Mutations in a minibinder designed against a replication initiation protein

The starting design is a 74-residue helical minibinder that lays its third and fourth helices against a loop-rich surface of its target, a replication initiation protein from Gammaproteobacteria. Every structure and binding outcome here is computed, not measured.

Target sequence: MSNNAVQLALFEQRLPKKPYHTDEFATGLAIARAQNALKSRYIQANGPTHKYWLIFDVDSPDAALGWYDLGAPAPNIVATNRENGHAHLIYGLEVSIRTAPNGRSVPLRYAAAVENALREMLGADIGYAGLICKNPLHPHWQVSTWEQNLYDLD

Starting binder: STEEIIQEILSAPAGKVGEKMQKLFDLAEKDPKKAKLALREVADRFPANYDNFTEEQQDAILVGMIMFELKYFQ

Predicted structure:
Amino acid sequence: MSNNAVQLALFEQRLPKKPYHTDEFATGLAIARAQNALKSRYIQANGPTHKYWLIFDVDSPDAALGWYDLGAPAPNIVATNRENGHAHLIYGLEVSIRTAPNGRSVPLRYAAAVENALREMLGADIGYAGLICKNPLHPHWQVSTWEQNLYDLD
Amino acid sequence: STEEIIQEILSAPAGKVGEKMQKLFDLAEKDPKKAKLALREVADRFPANYDNFTEEQQDAILVGMIMFELKYFQ
Repeated sequence: MSNNAVQLALFEQRLPKKPYHTDEFATGLAIARAQNALKSRYIQANGPTHKYWLIFDVDSPDAALGWYDLGAPAPNIVATNRENGHAHLIYGLEVSIRTAPNGRSVPLRYAAAVENALREMLGADIGYAGLICKNPLHPHWQVSTWEQNLYDLD
Repeated sequence: STEEIIQEILSAPAGKVGEKMQKLFDLAEKDPKKAKLALREVADRFPANYDNFTEEQQDAILVGMIMFELKYFQ
């Protein structure tokens, strides 16, 4: 990995204290401290009270690079399935969105509108909420990093 | 209706959340797109209702949604 790994360091730093994680559906979910959770193929990127990452599920063989041809903003991190090219595109927010307790409706609706617009632009799965994602620090995935700066929704 | 399933998940006691989530898994076998949209709606409403849940409800709903995503969003 190169100096572009700043995005991966930020992903690790922002993990919940005890993220949900698993290697596959059949084994169910586990909770452990982030250091141990990072050993799994799938990990919870956002805790229940704050959203740090917008995550999109692109089910296309060219998902890792298709965002460029679509004119979308560059993701900070892309975690790609080597077998089928499907990817999770991960966009980091400079300022996290407090979702609970007492998340404010206006900031939440604005963030949801931006997320929906980006999802549509990417051709990403409309049902995916990004509650668990491909772990970009796990060697199972083909990982690439692009935009080094976190995004400001302002 | 999917709205009924959504409301049942978001209002279920913690011990019943899995039962209500199973309705969404069953729907996904018949109409995956409708079930995925319903999941997104649960996920979108979950933060707004967070303060109204017990900690046990919060955990159960979150686990249910995550398991759905693991199965249907690869």

On binder helix 4, V63, I66, M67 and L70 cover a patch that includes target Y20, F25, L29 and I132, while E69 meets the target loop from A129 to I132. Helix 3 runs from target D125 and I126 toward P48 and P101. Each trial mutates the incumbent, meaning the best design so far.

Trial 1 makes I66->M on helix 4, where isoleucine touches target Y20, L29, L131 and I132. Under this mutation, the interface is predicted to become stronger. Methionine keeps those neighbors and adds target Q44, perhaps because its longer, unbranched chain fits the site better. The variant becomes the incumbent.

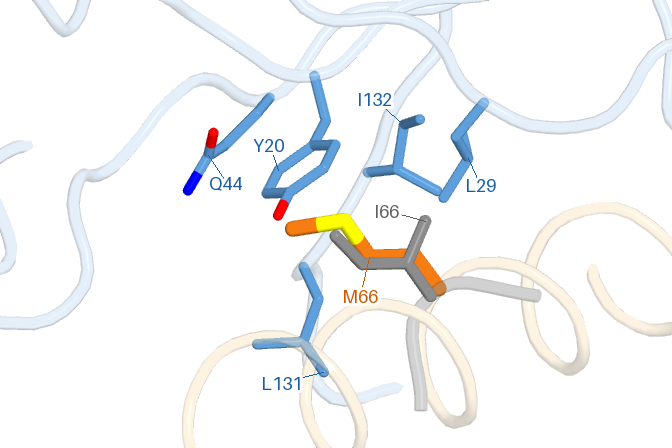
I66->M beside target Y20, L29, Q44, L131 and I132, with the old side chain gray, the new one orange and target residues blue. In every panel, a dashed line is a polar contact in that particular model; a bond that most other predictions lack is treated as absent in the text.

Trial 2 combines E69->Y and L70->F. The glutamate hydrogen-bonds to the target backbone from A129 to I132, and the leucine contacts target T22, L29, Y42 and I132. Relative to the incumbent, the pair greatly weakens the predicted association. No reliable binding pose emerges. Lost hydrogen bonds or crowding by the rings could be responsible.

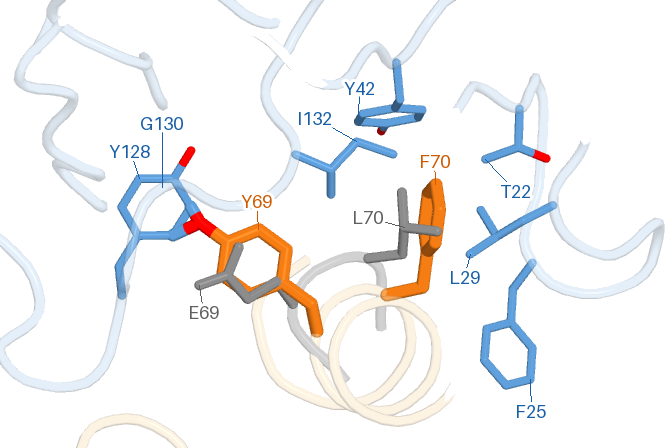
E69->Y and L70->F near target T22, L29, Y42, Y128 and I132.

Trial 3 makes P47->N on helix 3, where proline grazes target T99. With this mutation, the modelled association seems to hold. Asparagine finds no lasting partner, suggesting that the position contributes little here. The incumbent stays.

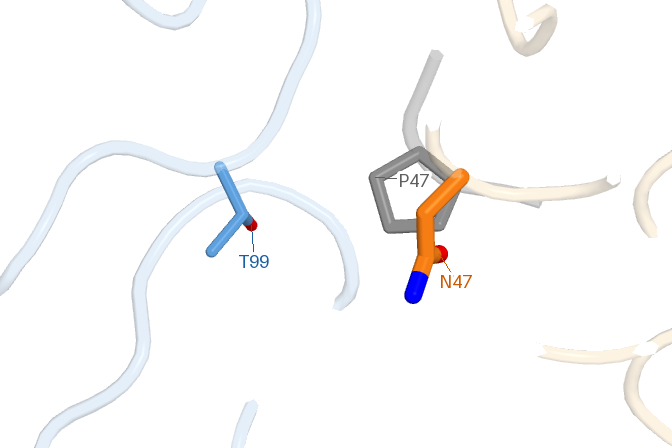
P47->N beside target T99.

Trial 4 pairs P47->L, near target T99, with L70->S, replacing the leucine among target T22, L29, Y42 and I132. Under these mutations, the interface is expected to become weaker. The new leucine makes no stable contact, serine only skims the surface, and binder Q74 loses target Y42. Reduced nonpolar packing at position 70 is a plausible cause, though not isolated.

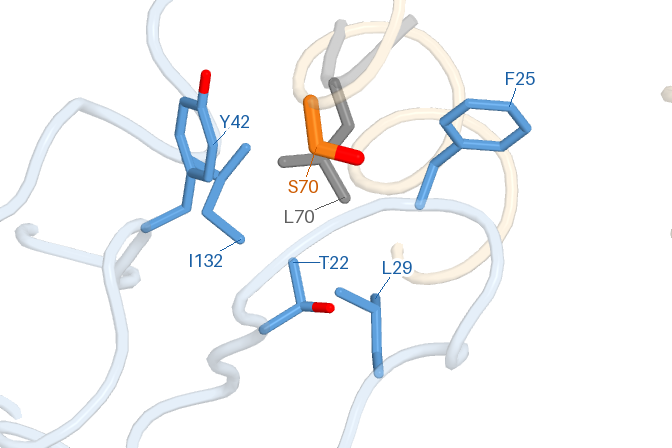
L70->S among target T22, F25, L29, Y42 and I132.

Trial 5 makes K34->E at a helix 3 position with no persistent target contact. Relative to the incumbent, this leaves the computed association about the same, and it is not retained. Glutamate also lacks a partner, which probably explains why the charge reversal is tolerated.

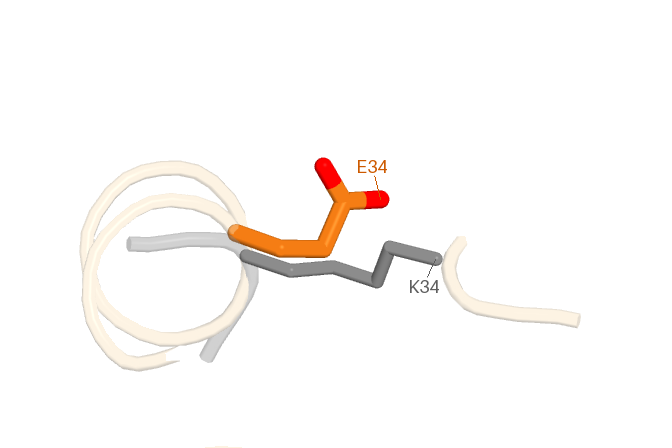
K34->E, with no target residue near enough to draw.

Trial 6 makes F25->W on binder helix 2, where phenylalanine rests against the target's own F25. With tryptophan, the predicted association seems to hold. The larger ring meets the same partner, apparently to no added benefit, and the incumbent keeps phenylalanine.

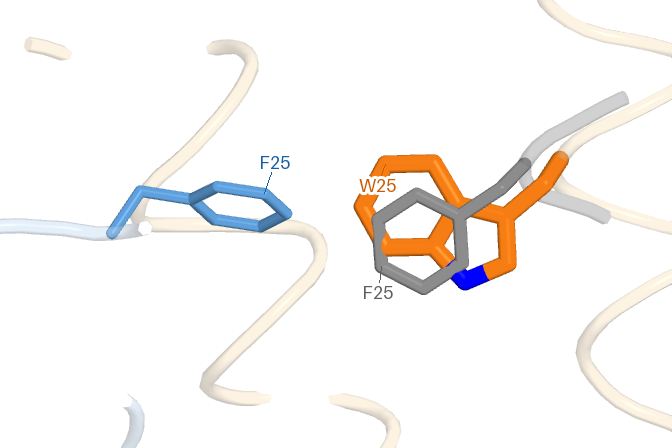
Binder F25->W beside target F25.

Trial 7 combines L39->H and P47->N on helix 3, where the old residues brush target G127 and T99, respectively. Under this pair, the interface is predicted to become stronger. Histidine lightly touches target G127 and A129, while asparagine has no steady partner. Binder R40 and D51 gain hydrogen bonds to the target backbone, and E69 packs against target A129. Since P47->N alone was neutral, histidine probably matters, by itself or with asparagine. Both are carried forward.

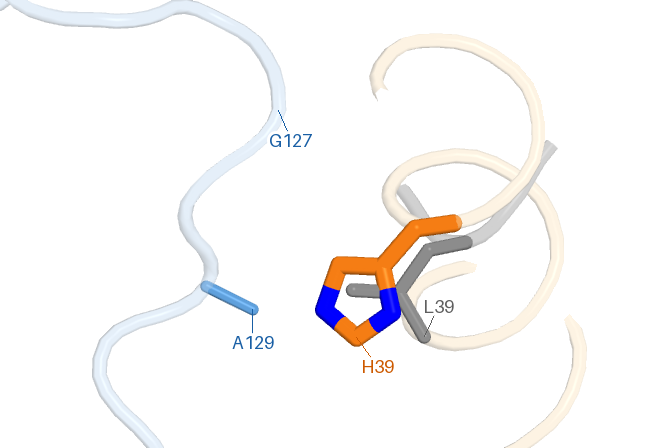
L39->H near target G127 and A129.

Trial 8 makes L62->F and M67->I on helix 4. The leucine touches target Y20 and L131, and the methionine target F25, G28 and L29. Relative to the incumbent, these mutations weaken the modelled association. Phenylalanine trades target Y20 for Q44, and isoleucine loses G28. Both remain nonpolar, so a poorer shape at either site may be the cause.

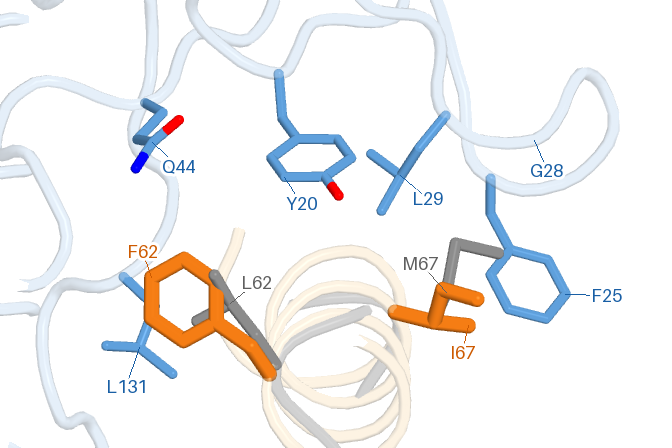
L62->F and M67->I near target Y20, F25, G28, L29, Q44 and L131.

Trial 9 pairs E69->K, at the glutamate bonded to the target loop, with F73->I in the binder's tail. The phenylalanine contacts target D57, D125, G127 and Y128, and its backbone hydrogen-bonds to target H88. With this pair, the predicted association seems to deteriorate sharply. The binder cannot be placed with confidence. Lysine likely suits a carboxylate's site poorly, although isoleucine may contribute.

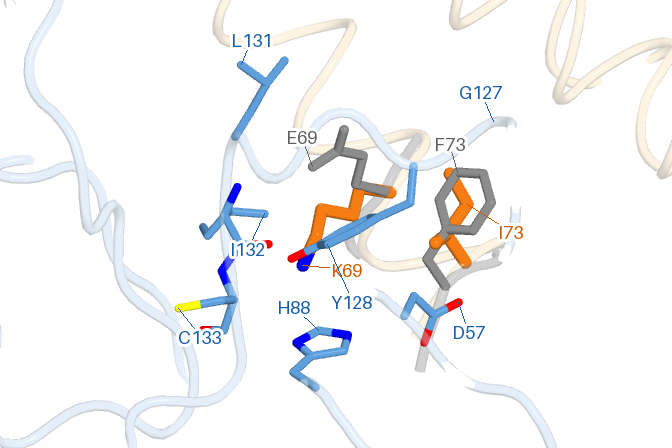
E69->K and F73->I, overlaid on the earlier pose, near target D57, H88, Y128 and I132.

Trial 10 makes E69->L alone. Besides its hydrogen bonds, the glutamate lies against target Y128, A129 and L131. Under this mutation, the interface is expected to become much weaker. Leucine still contacts target Y128, L131 and I132, but its side chain cannot hydrogen-bond, implying that packing cannot replace those polar interactions.

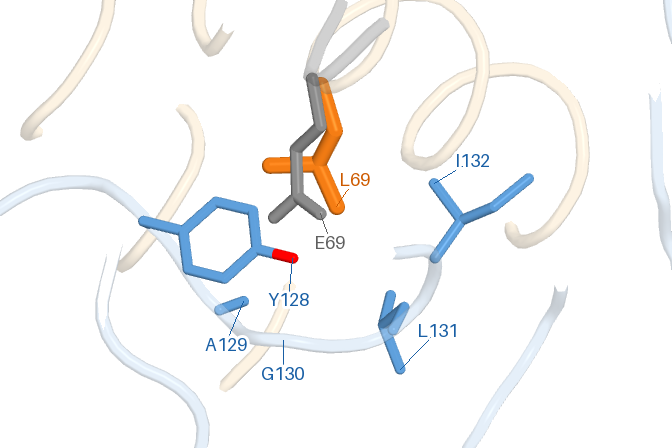
E69->L beside target Y128 through I132.

Trial 11 combines H39->E and L70->V. The histidine grazes target G127 and A129, and the leucine meets target T22, L29, Y42 and I132. Relative to the incumbent, the pair weakens the computed association. Glutamate brushes only target G127, and valine exchanges target L29 for F25. Valine's shorter reach, the loss of histidine or both may be responsible.

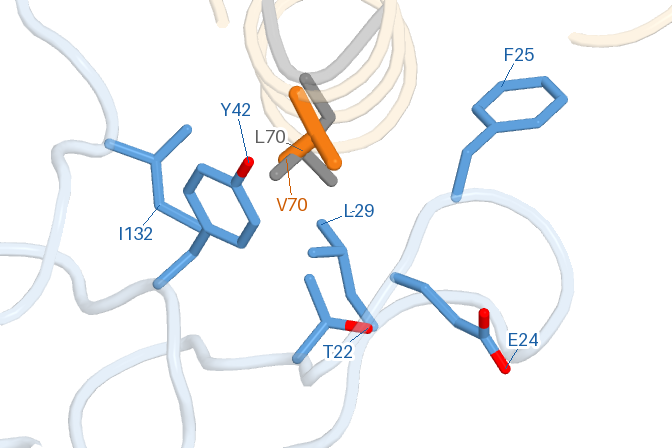
L70->V among target T22, F25, L29, Y42 and I132.

Trial 12 makes K36->M and V63->P. The helix 3 lysine forms a salt bridge with target D125, and the helix 4 valine touches target Y20 and L29. With these mutations, the modelled association seems to hold. The salt bridge disappears and proline keeps only target Y20, suggesting that the lost contacts are dispensable. Neither mutation is retained.

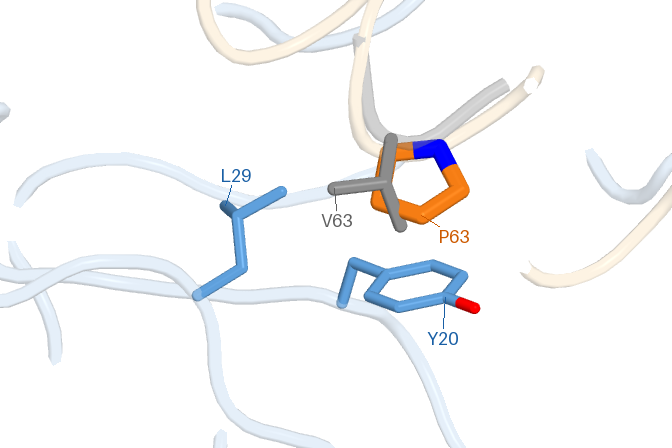
V63->P beside target Y20 and L29.

Trial 13 pairs K71->Y, where lysine lies against target F25, with F73->M, where the ring meets target D57, D125, G127 and Y128. Under this pair, the interface is predicted to become weaker. Tyrosine keeps target F25, while methionine shifts toward target Y42 and I132 and loses the hydrogen bond to H88. That shift may explain the result, though neither mutation is tested alone.

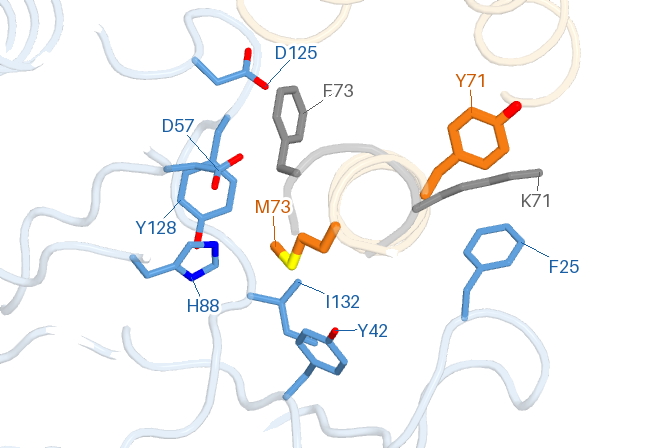
K71->Y and F73->M near target F25, Y42, D57, H88 and Y128.

Trial 14 combines F46->Y and D51->Y on helix 3. The phenylalanine has no regular target partner, while the aspartate touches target P101 and bonds to the backbone of N102. Relative to the incumbent, the pair strengthens the predicted association. Binder Y46 remains unengaged, but Y51 hydrogen-bonds to target R98 and rests on A100. This suggests a role for its ring and hydroxyl, without excluding an indirect effect of Y46. Both are carried forward.

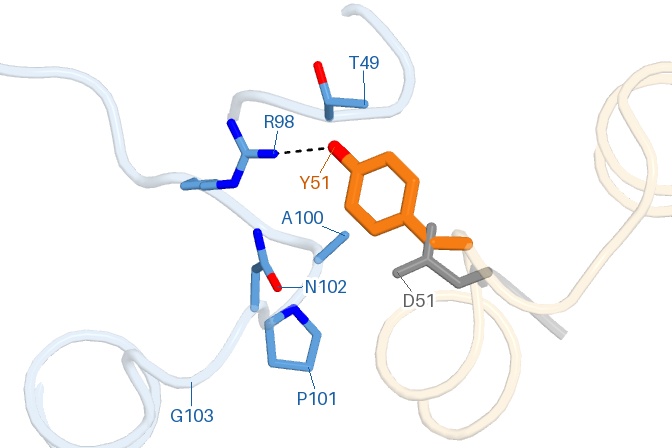
D51->Y near target R98, A100, P101 and N102.

Trial 15 makes M67->Y, where methionine covers target F25, G28 and L29. With tyrosine, the computed association seems to hold. The ring keeps those neighbors and adds a hydrogen bond to the target L29 backbone. The contacts do not explain why this brings no gain, and methionine stays.

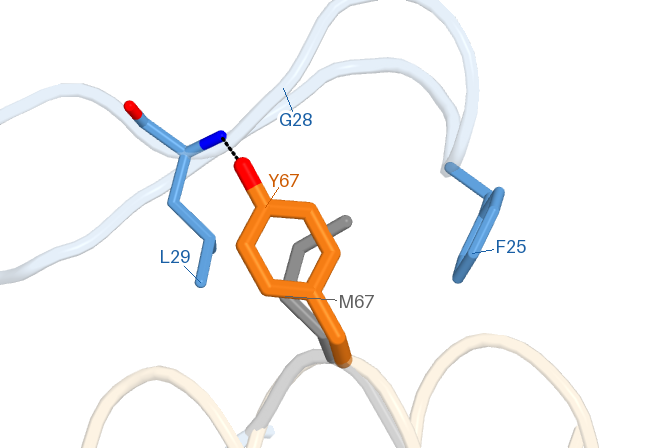
M67->Y beside target F25, G28 and L29.

Trial 16 pairs R40->Y with E69->Y. The helix 3 arginine sits near the like-charged target R119 and bonds to the backbone of I126 and Y128, while the glutamate bonds to the adjoining stretch. Under these mutations, the interface is expected to become far weaker. No dependable pose results. This fits the other replacements of binder E69, although the share due to R40->Y is unknown.

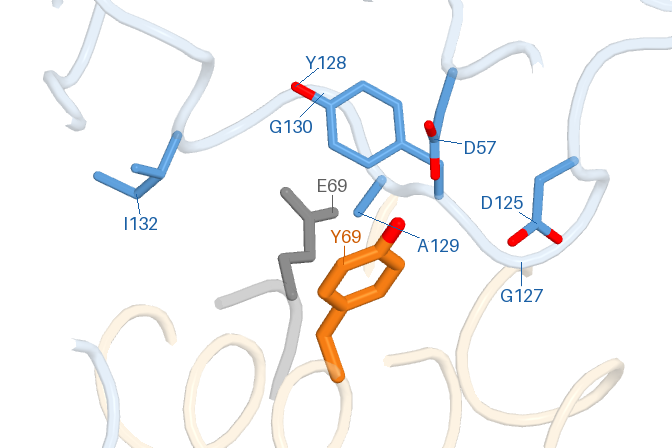
E69->Y near target Y128, A129, G130 and I132.

The best design overall is that of trial 14, carrying L39->H, F46->Y, P47->N, D51->Y and I66->M. Its interface is confidently modelled, and it is predicted to bind far better than the starting design.

Final binder: STEEIIQEILSAPAGKVGEKMQKLFDLAEKDPKKAKLAHREVADRYNANYYNFTEEQQDAILVGMMMFELKYFQ

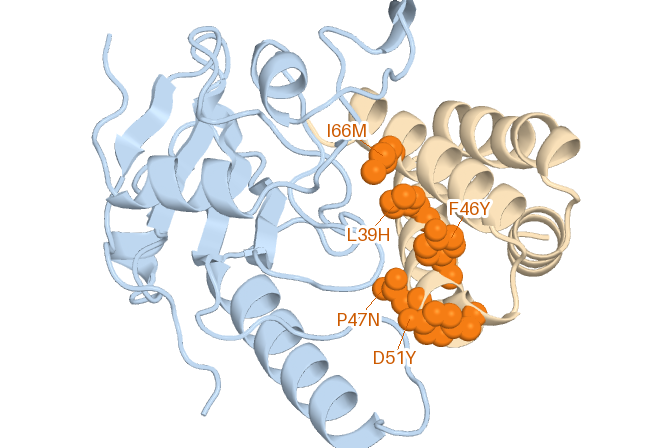
The final complex, with the target pale blue, the binder pale orange and side chains that differ from the start as orange spheres.

Against this target, the predictions most clearly favor glutamate at binder position 69, where it can accept hydrogen bonds from the target backbone between A129 and I132. Around it, they favor well-fitted nonpolar side chains, notably methionine at 66 against target Y20, L29, L131 and I132. Paired mutations suggest keeping leucine at 62 and 70 and phenylalanine at 73, while position 67 accepts methionine or tyrosine. On helix 3, the favored design has histidine at 39 and tyrosine at 51, the latter reaching target R98, although each arrives with a second mutation.

The predictions argue against replacing binder E69 and, less directly, against shortening L70 or removing the ring of F73. They show no benefit from reversing the charge at binder position 34 or enlarging the ring at 25.